# Mutating a nanobody against a probable Fe(2+)-trafficking protein

Target, a probable Fe(2+)-trafficking protein from the Bacteroidota/Chlorobiota group: MSERLVNCVRLKAELPGLDTPPLPNELGQRIFENVSKEAWAEFLEHFKMVINEYRLDLTSPMADQVFEQKAEEFFFSDNYRMPEGYVPEKP

Starting nanobody (VHH): QVQLQESGGGLVQPGGSLRLSCAASGGTLEGYLASWVRQAPGEGREWVSSIMKKTDVTFYADSVKGRFTIARDNVKNTLYLLMDSLKSDDTAVYYCAKKELTKSNRAETHWGQGTQVTVSS

The two are predicted to dock like this:
């Protein structure tokens, strides 16, 4: 596997990216392109708290939905939370 | 097709320990999530623990955190659950499960047959 760098939206630096998309959908591709291995690991630690708070069953389809929702919030919500009318520049 | 078979269950006194194993045949344990789930008599299924394939990050239900340890041995194609400090309310049938992607990129969960754990004085 070759070293692959991304401009990580969470850590604001060019850092090693993931080897493959972590989800099989558009969000997974977006994370693959914009989130470093380190930032992904931070999210997984955060998700441990979410599991306990929501008493999630990780084998359930609902847990998959919560996982995706929380990932999008963790990595991309700052751009969505900008004042109305603001359009994020390309990373 | 992958088949999952649990083993290692049995009768144990409170405070005792057991190690459960889940062997895969007809395929691998490879999937993006491998899990243990339990079901006590007359209850619904309760998720216990999971481990992610690539990162080996582990997740535990609050009811077992600090007492149970999930591990995966890819060489032996086996998933483990080390259970310490067992309590009577840990009595259940324990199932392993593997979540993987289909050819159409949908997540599917494959289940084992279960192994009985009984914690009783």
């Amino acid at each position: 596997m070759s070293e692959r760098l991304v401009n990580c939206v969470r850590l604001k630096a060019e850092l090693p990216g993931l080897d493959t998309p972590p989800l099989p959908n558009e969000l997974g591709q977006r994370i693959f392109e914009n989130v470093s291995k380190e930032a992904w690991a931070e999210f997984l630690e955060h998700f441990k708290m979410v599991i306990n708070e929501y008493r999630l069953d990780l084998t359930s389809p609902m847990a998959d939905q919560v996982f995706e929702q929380k990932a999008e919030e963790f990595f991309f919500s700052d751009n969505y939370r900008m004042p109305e009318g603001y359009v994020p520049e390309k990373p | 097709q992958v088949q999952l078979q649990e083993s290692g269950g049995g009768l144990v006194q409170p405070g005792g320990s057991l190690r459960l194993s889940c062997a895969a045949s007809g395929g691998t344990l490879e999937g993006y999530l491998a899990s243990w789930v339990r079901q006590a008599p007359g209850e619904g299924r309760e998720w216990v623990s999971s481990i992610m394939k690539k990162t080996d990050v582990t997740f535990y239900a609050d009811s077992v955190k600090g007492r149970f340890t999930i591990a995966r041995d890819n060489v032996k194609n086996t998933l483990y659950l080390l259970m310490d400090s067992l309590k009577s309310d840990d009595t259940a049938v324990y199932y392993c499960a593997k979540k993987e992607l289909t050819k159409s990129n949908r997540a599917e969960t494959h289940w084992g047959q279960g192994t009985q754990v009984t914690v009783s004085s």

The site on the target combined a helical face, bearing Leu44, Phe47, Lys48, Ile51 and Asn52, with a loop from Leu56 to Ser60. It also included the helical Asp64 and, on a separate loop, Pro24. The binder addressed this surface with its framework and its variable loops, CDR1, CDR2 and CDR3. Residues are numbered sequentially along each chain, without an antibody numbering scheme.

Nothing here was measured; all structures and effects are predictions. Each candidate was made from, and compared with, the best design up to that point, called the working design.

## Candidate 1: S35T

Within the binder, the S35T change greatly decreased predicted affinity for the target. Ser35 in CDR1 had only grazed target Thr59, and with threonine the complex could not be modelled reliably. Threonine keeps the hydroxyl but adds a methyl group, for which there may have been too little room.

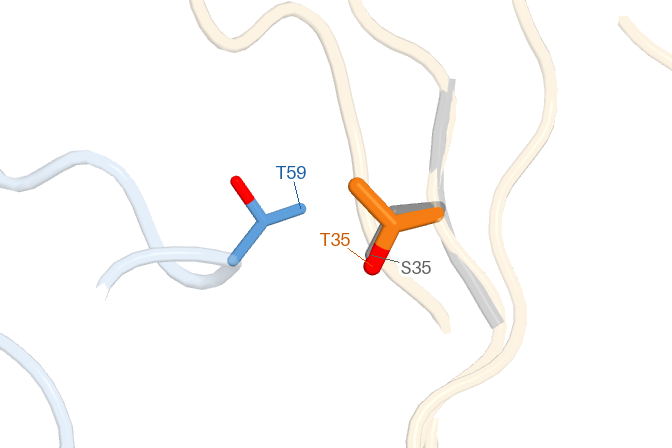
S35T laid onto the earlier design's pose, with the old side chain in gray, the new one in orange and target Thr59 in blue. Each close-up shows one of several predicted models, with close polar atoms joined by dashes; the text goes by what most predictions agree on, which may be fewer bonds.

## Candidate 2: F59N

The F59N variant was dropped, as it was predicted to bind far worse. Phe59 in CDR2 had rested against target Lys48, Ile51 and Leu58, spanning helix and loop. The variant had no dependable binding mode, probably because a small polar amide could not replace the ring's broad hydrophobic surface.

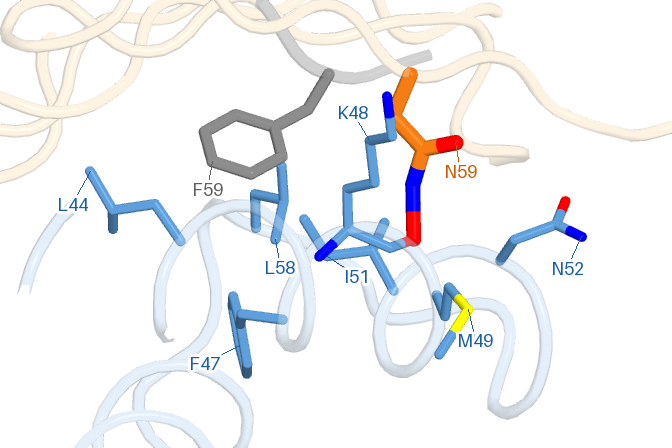
F59N among target residues including Lys48, Ile51 and Leu58.

## Candidate 3: Y32D

Engineered into the working design, the Y32D mutation sharply loosened predicted binding. Tyr32 in CDR1 had made marginal contact with target Asp64, whereas the variant's placement was uncertain. Aspartate removed the ring and would have brought a negative charge toward another, so lost packing and repulsion were both plausible causes.

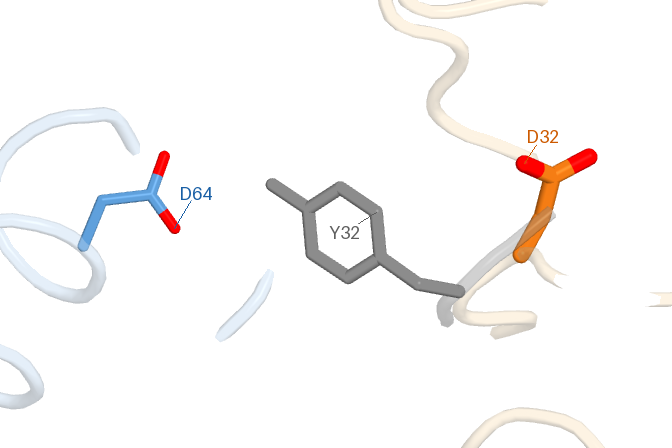
Y32D laid onto the earlier design's pose, with target Asp64.

## Candidate 4: D56S

Relative to the working design, D56S seemed to disfavor formation of the modelled complex. Asp56 in CDR2 had no consistent partner on the target, and the serine variant lacked a well-defined pose. The contacts did not explain the loss, although the aspartate might have helped to shape its own loop.

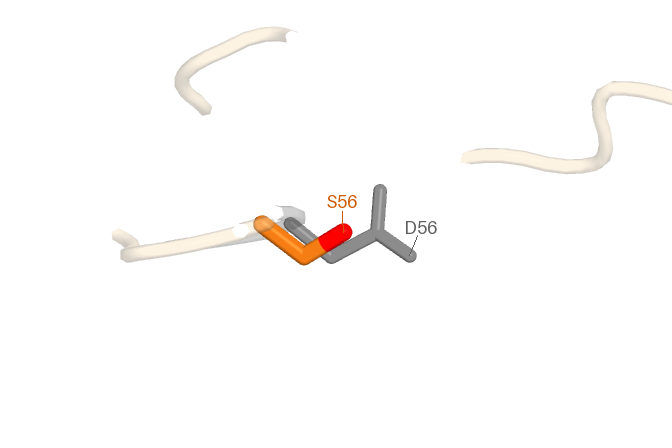
D56S, with no target residue close enough to be drawn.

## Candidate 5: L101I

The L101I change did not appreciably alter the binder's predicted affinity. Leu101 in CDR3 had lain against target Pro24, and isoleucine did the same. The two side chains are equal in size and similarly hydrophobic, and the contact apparently tolerated either branching pattern. The working design retained leucine.

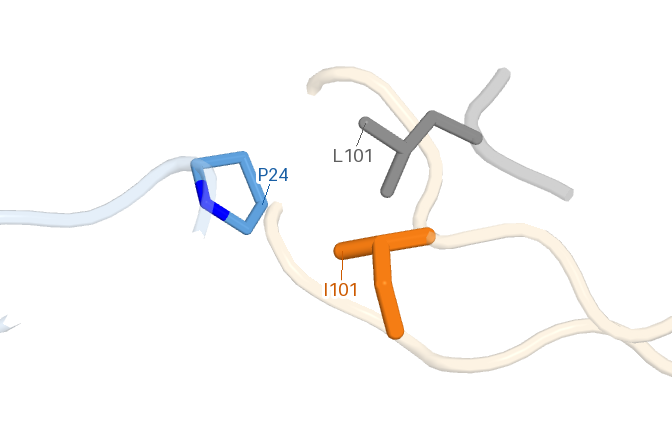
L101I beside target Pro24.

## Candidate 6: S50A

The S50A variant, computed to bind far worse, was set aside. Ser50 in CDR2 had just brushed target Leu58, and no trustworthy complex emerged with alanine. So light a contact hardly accounted for the result; the missing hydroxyl may have supported the binder's local structure.

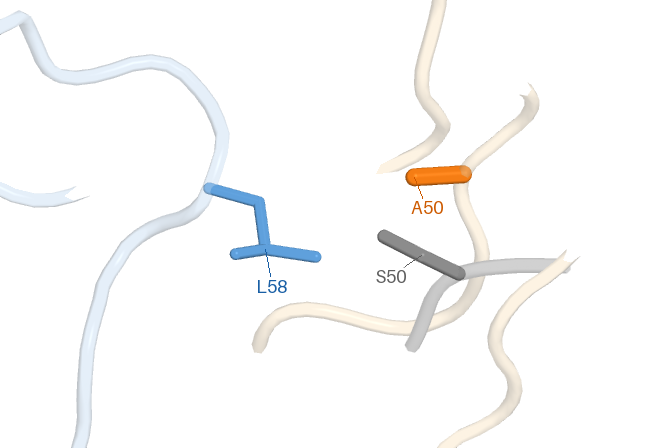
S50A beside target Leu58.

## Candidate 7: F59E

Introduced into the working design, the F59E mutation severely weakened predicted binding. The packing of binder Phe59 against target Lys48, Ile51 and Leu58 gave way to an uncertain pose. Glutamate could in principle pair with the lysine, but the cost of burying a carboxylate beside hydrophobic residues probably outweighed any attraction.

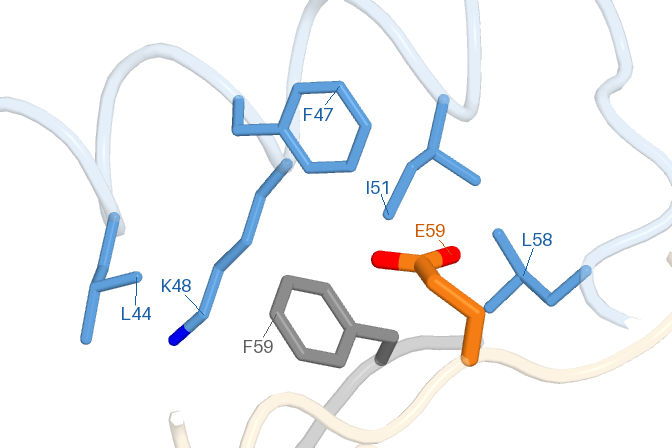
F59E with target Leu44, Phe47, Lys48, Ile51 and Leu58.

## Candidate 8: F59Y

Compared with the working design, F59Y was predicted to disfavor complex formation strongly. Tyrosine retained the ring that had met target Lys48, Ile51 and Leu58, yet the binder could no longer be placed with confidence. Aromatic character alone thus seemed insufficient. The added hydroxyl may have been crowded, or buried without a hydrogen-bond partner.

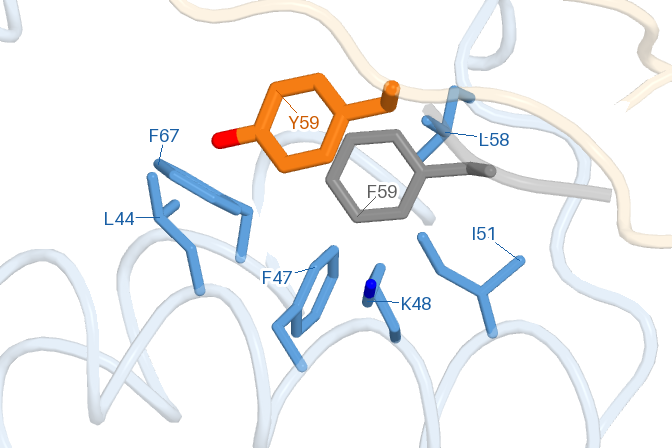
F59Y with target Leu44, Phe47, Lys48, Ile51, Leu58 and Phe67.

## Candidate 9: A107P

Within the binder, the A107P change greatly increased predicted affinity, and it was carried forward. Ala107 in CDR3 had scarcely reached target Asp64, whereas proline packed against it.

Hydrogen bonds also appeared elsewhere, from binder Tyr32 to target Asp64, from binder Lys99 to the backbone of target Ser60, and from binder Thr109 to the backbone of target Thr59. Proline's ring restricts backbone rotation, so it may have held CDR3 in a shape that brought several neighbors into register.

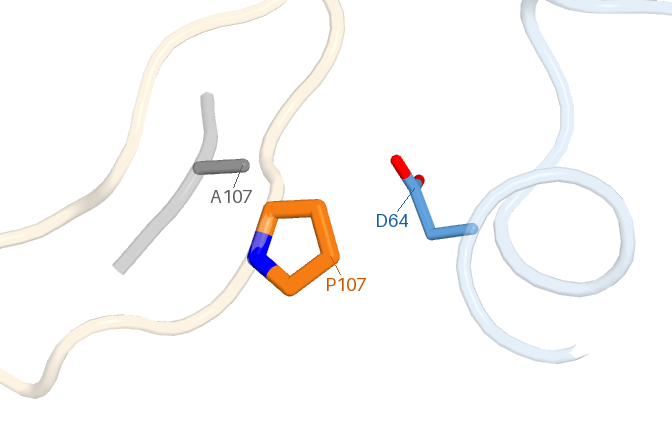
A107P beside target Asp64.

## Candidate 10: T55V

The T55V variant was rejected, with much poorer predicted binding. Thr55 in CDR2 had sat against target Leu44; valine lost that contact and only skimmed target Trp40, while binder Met52 gained contact with target Phe67. Since valine and threonine are nearly alike in shape, the hydroxyl may have been needed to seat the loop.

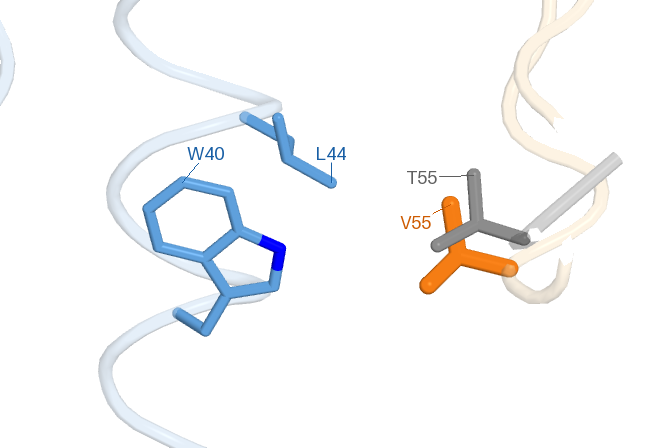
T55V with target Trp40 and Leu44.

## Candidate 11: L101Y

Engineered into the working design, the L101Y mutation tightened predicted binding and was kept alongside A107P. Tyrosine, like leucine, lay against target Pro24, and binder Asn105 gained a hydrogen bond to that proline's backbone. Aromatic rings often stack well on proline, which could explain why tyrosine helped where isoleucine had made no clear difference.

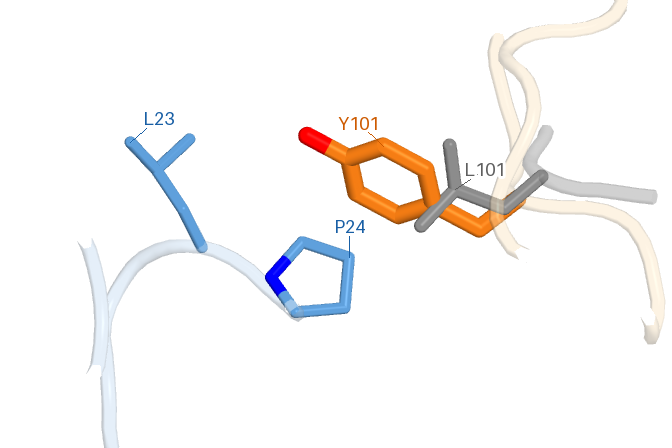
L101Y with target Leu23 and Pro24.

## Candidate 12: F59D

Relative to the working design, F59D seemed to disfavor the modelled complex heavily. Binder Phe59 had covered target Lys48, Ile51 and Leu58, but aspartate yielded no credible arrangement. Like asparagine, glutamate and tyrosine, it offered a polar group to a patch that apparently preferred a wholly nonpolar side chain.

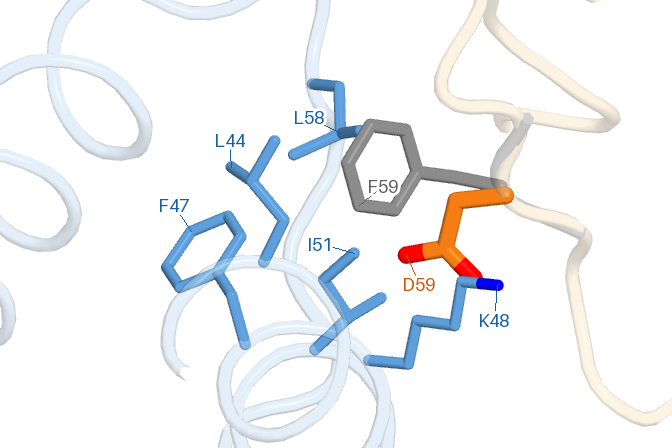
F59D laid onto the earlier design's pose, with target Leu44, Phe47, Lys48, Ile51 and Leu58.

## Candidate 13: T109I

The T109I change increased the binder's computed affinity and joined A107P/L101Y in the working design. Thr109 in CDR3 had formed a hydrogen bond to the backbone of target Thr59; isoleucine packed against that residue instead. Hydrogen bonds must compete with water, so the larger nonpolar surface may have been worth more than the bond it replaced.

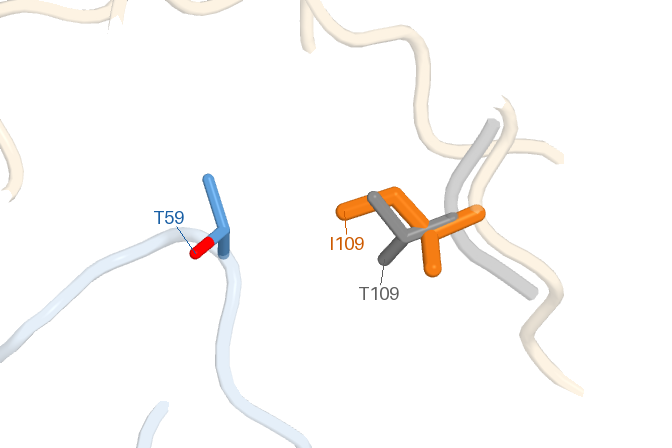
T109I beside target Thr59.

## Candidate 14: V57Q

The V57Q variant was expected to bind worse and was dropped. Val57 in CDR2 had leaned on target Leu44. Glutamine kept that contact, reached target Lys48 and formed a hydrogen bond with target Glu45, so the contacts alone did not explain the decline. Ordering and desolvating a flexible polar side chain may have cost more than these interactions returned.

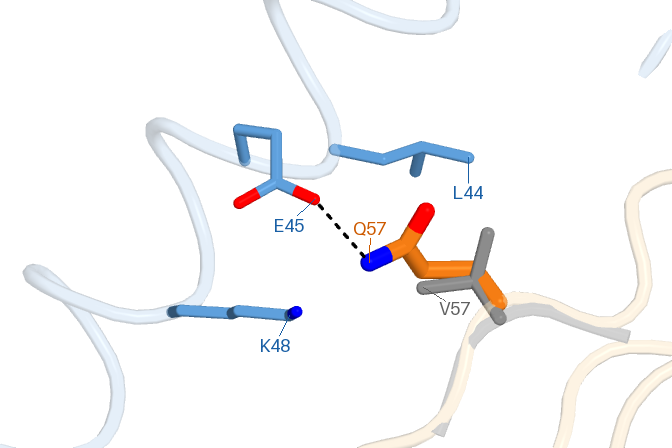
V57Q with target Leu44, Glu45 and Lys48.

## Candidate 15: V57K

Placed in the working design, the V57K mutation drastically loosened predicted binding. Where binder Val57 had met target Leu44, lysine left the docking unresolved. It shared glutamine's drawbacks of length and polarity, and its positive charge may also have been repelled by target Lys48, despite the nearby target Glu45.

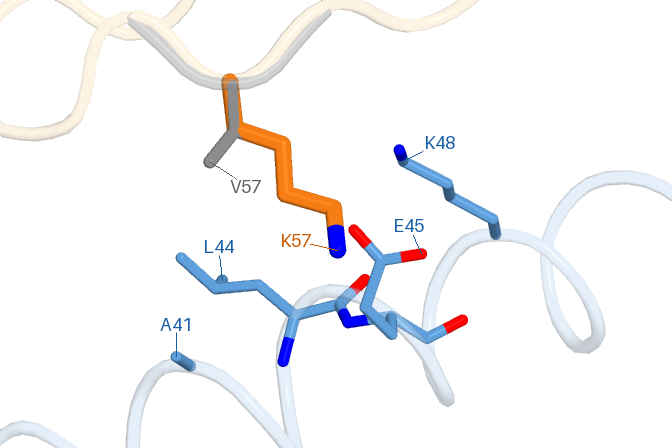
V57K laid onto the earlier design's pose, with target Ala41, Leu44, Glu45 and Lys48.

## Candidate 16: K99R

Against the working design, K99R was predicted to make complex formation far less favorable. Lys99 in CDR3 had formed a salt bridge with target Asp64, hydrogen-bonded to the target backbone at Leu58 and Ser60, and lain along target Thr59. Arginine preserved the charge but gave no reliable pose. Its broad, flat guanidinium group probably did not fit a site suited to lysine's compact ammonium group.

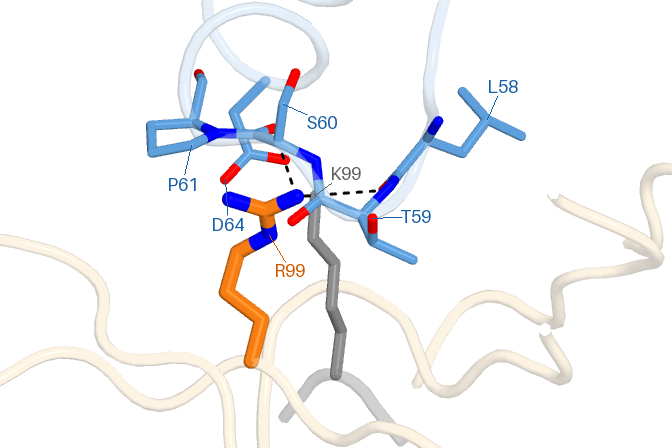
K99R with target Leu58, Thr59, Ser60, Pro61 and Asp64.

## Candidate 17: N105L

Within the binder, the N105L change decreased predicted affinity. Asn105 in CDR3 and its leucine replacement both rested on target Pro24, leaving no clear explanation in the contacts. The hydrogen bond seen after L101Y was no longer evident in the working design, though it suggested that a polar amide suited this position.

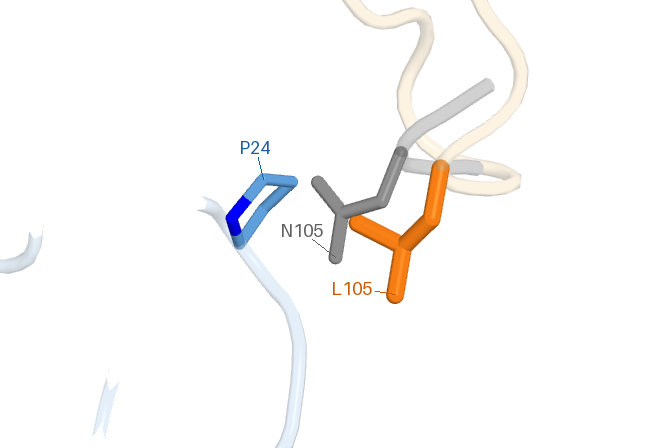
N105L beside target Pro24.

## The final design: L101Y/A107P/T109I

The best design of the series carried L101Y/A107P/T109I. It was predicted to bind far better than the starting nanobody, and its interface was modelled with confidence.

Final sequence: QVQLQESGGGLVQPGGSLRLSCAASGGTLEGYLASWVRQAPGEGREWVSSIMKKTDVTFYADSVKGRFTIARDNVKNTLYLLMDSLKSDDTAVYYCAKKEYTKSNRPEIHWGQGTQVTVSS

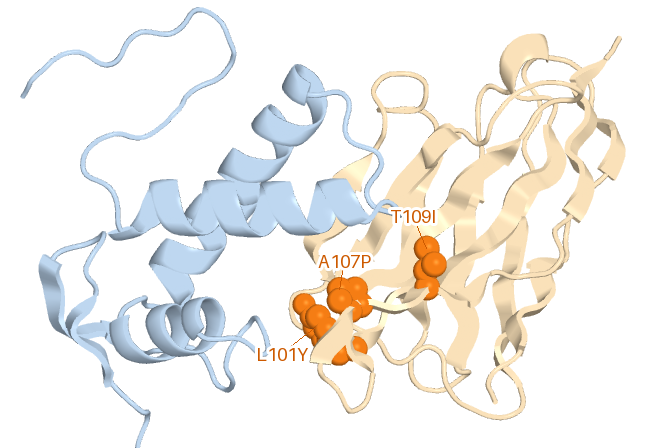
The whole final complex, with the target in pale blue, the binder in pale orange and the side chains changed by L101Y/A107P/T109I as orange spheres.

## What this target wants from a binder

The predictions favored nonpolar cover over the target's helical face and Leu58. In the final model, binder Phe59 lay against target Phe47, Lys48, Ile51 and Leu58, with binder Leu33, Trp47 and Ser50 also meeting that leucine. Binder Met52, Thr55 and Val57 gathered around target Leu44, where compact valine was preferred to longer polar residues at binder position 57.

Around the target's Leu58 to Ser60 backbone and Asp64, the models favored lysine at binder position 99, accompanied by a hydrogen bond from binder Tyr32 to the aspartate. Further hydrogen bonds joined binder Asp62 to target Asn52, and binder Lys54 to target Thr20 and the Pro21 backbone, although no candidate tested their value. In CDR3, proline at 107 gave the largest predicted gain, while an aromatic ring at 101 suited target Pro24 and a hydrophobic side chain at 109 suited target Thr59.

The predictions argued against polar or charged groups at binder positions 57 and 59, aspartate at 32, serine at 56 and leucine at 105. They also argued against assuming that similar residues are interchangeable: S35T, S50A, T55V, F59Y and K99R were all conservative mutations, and each was predicted to bind far worse.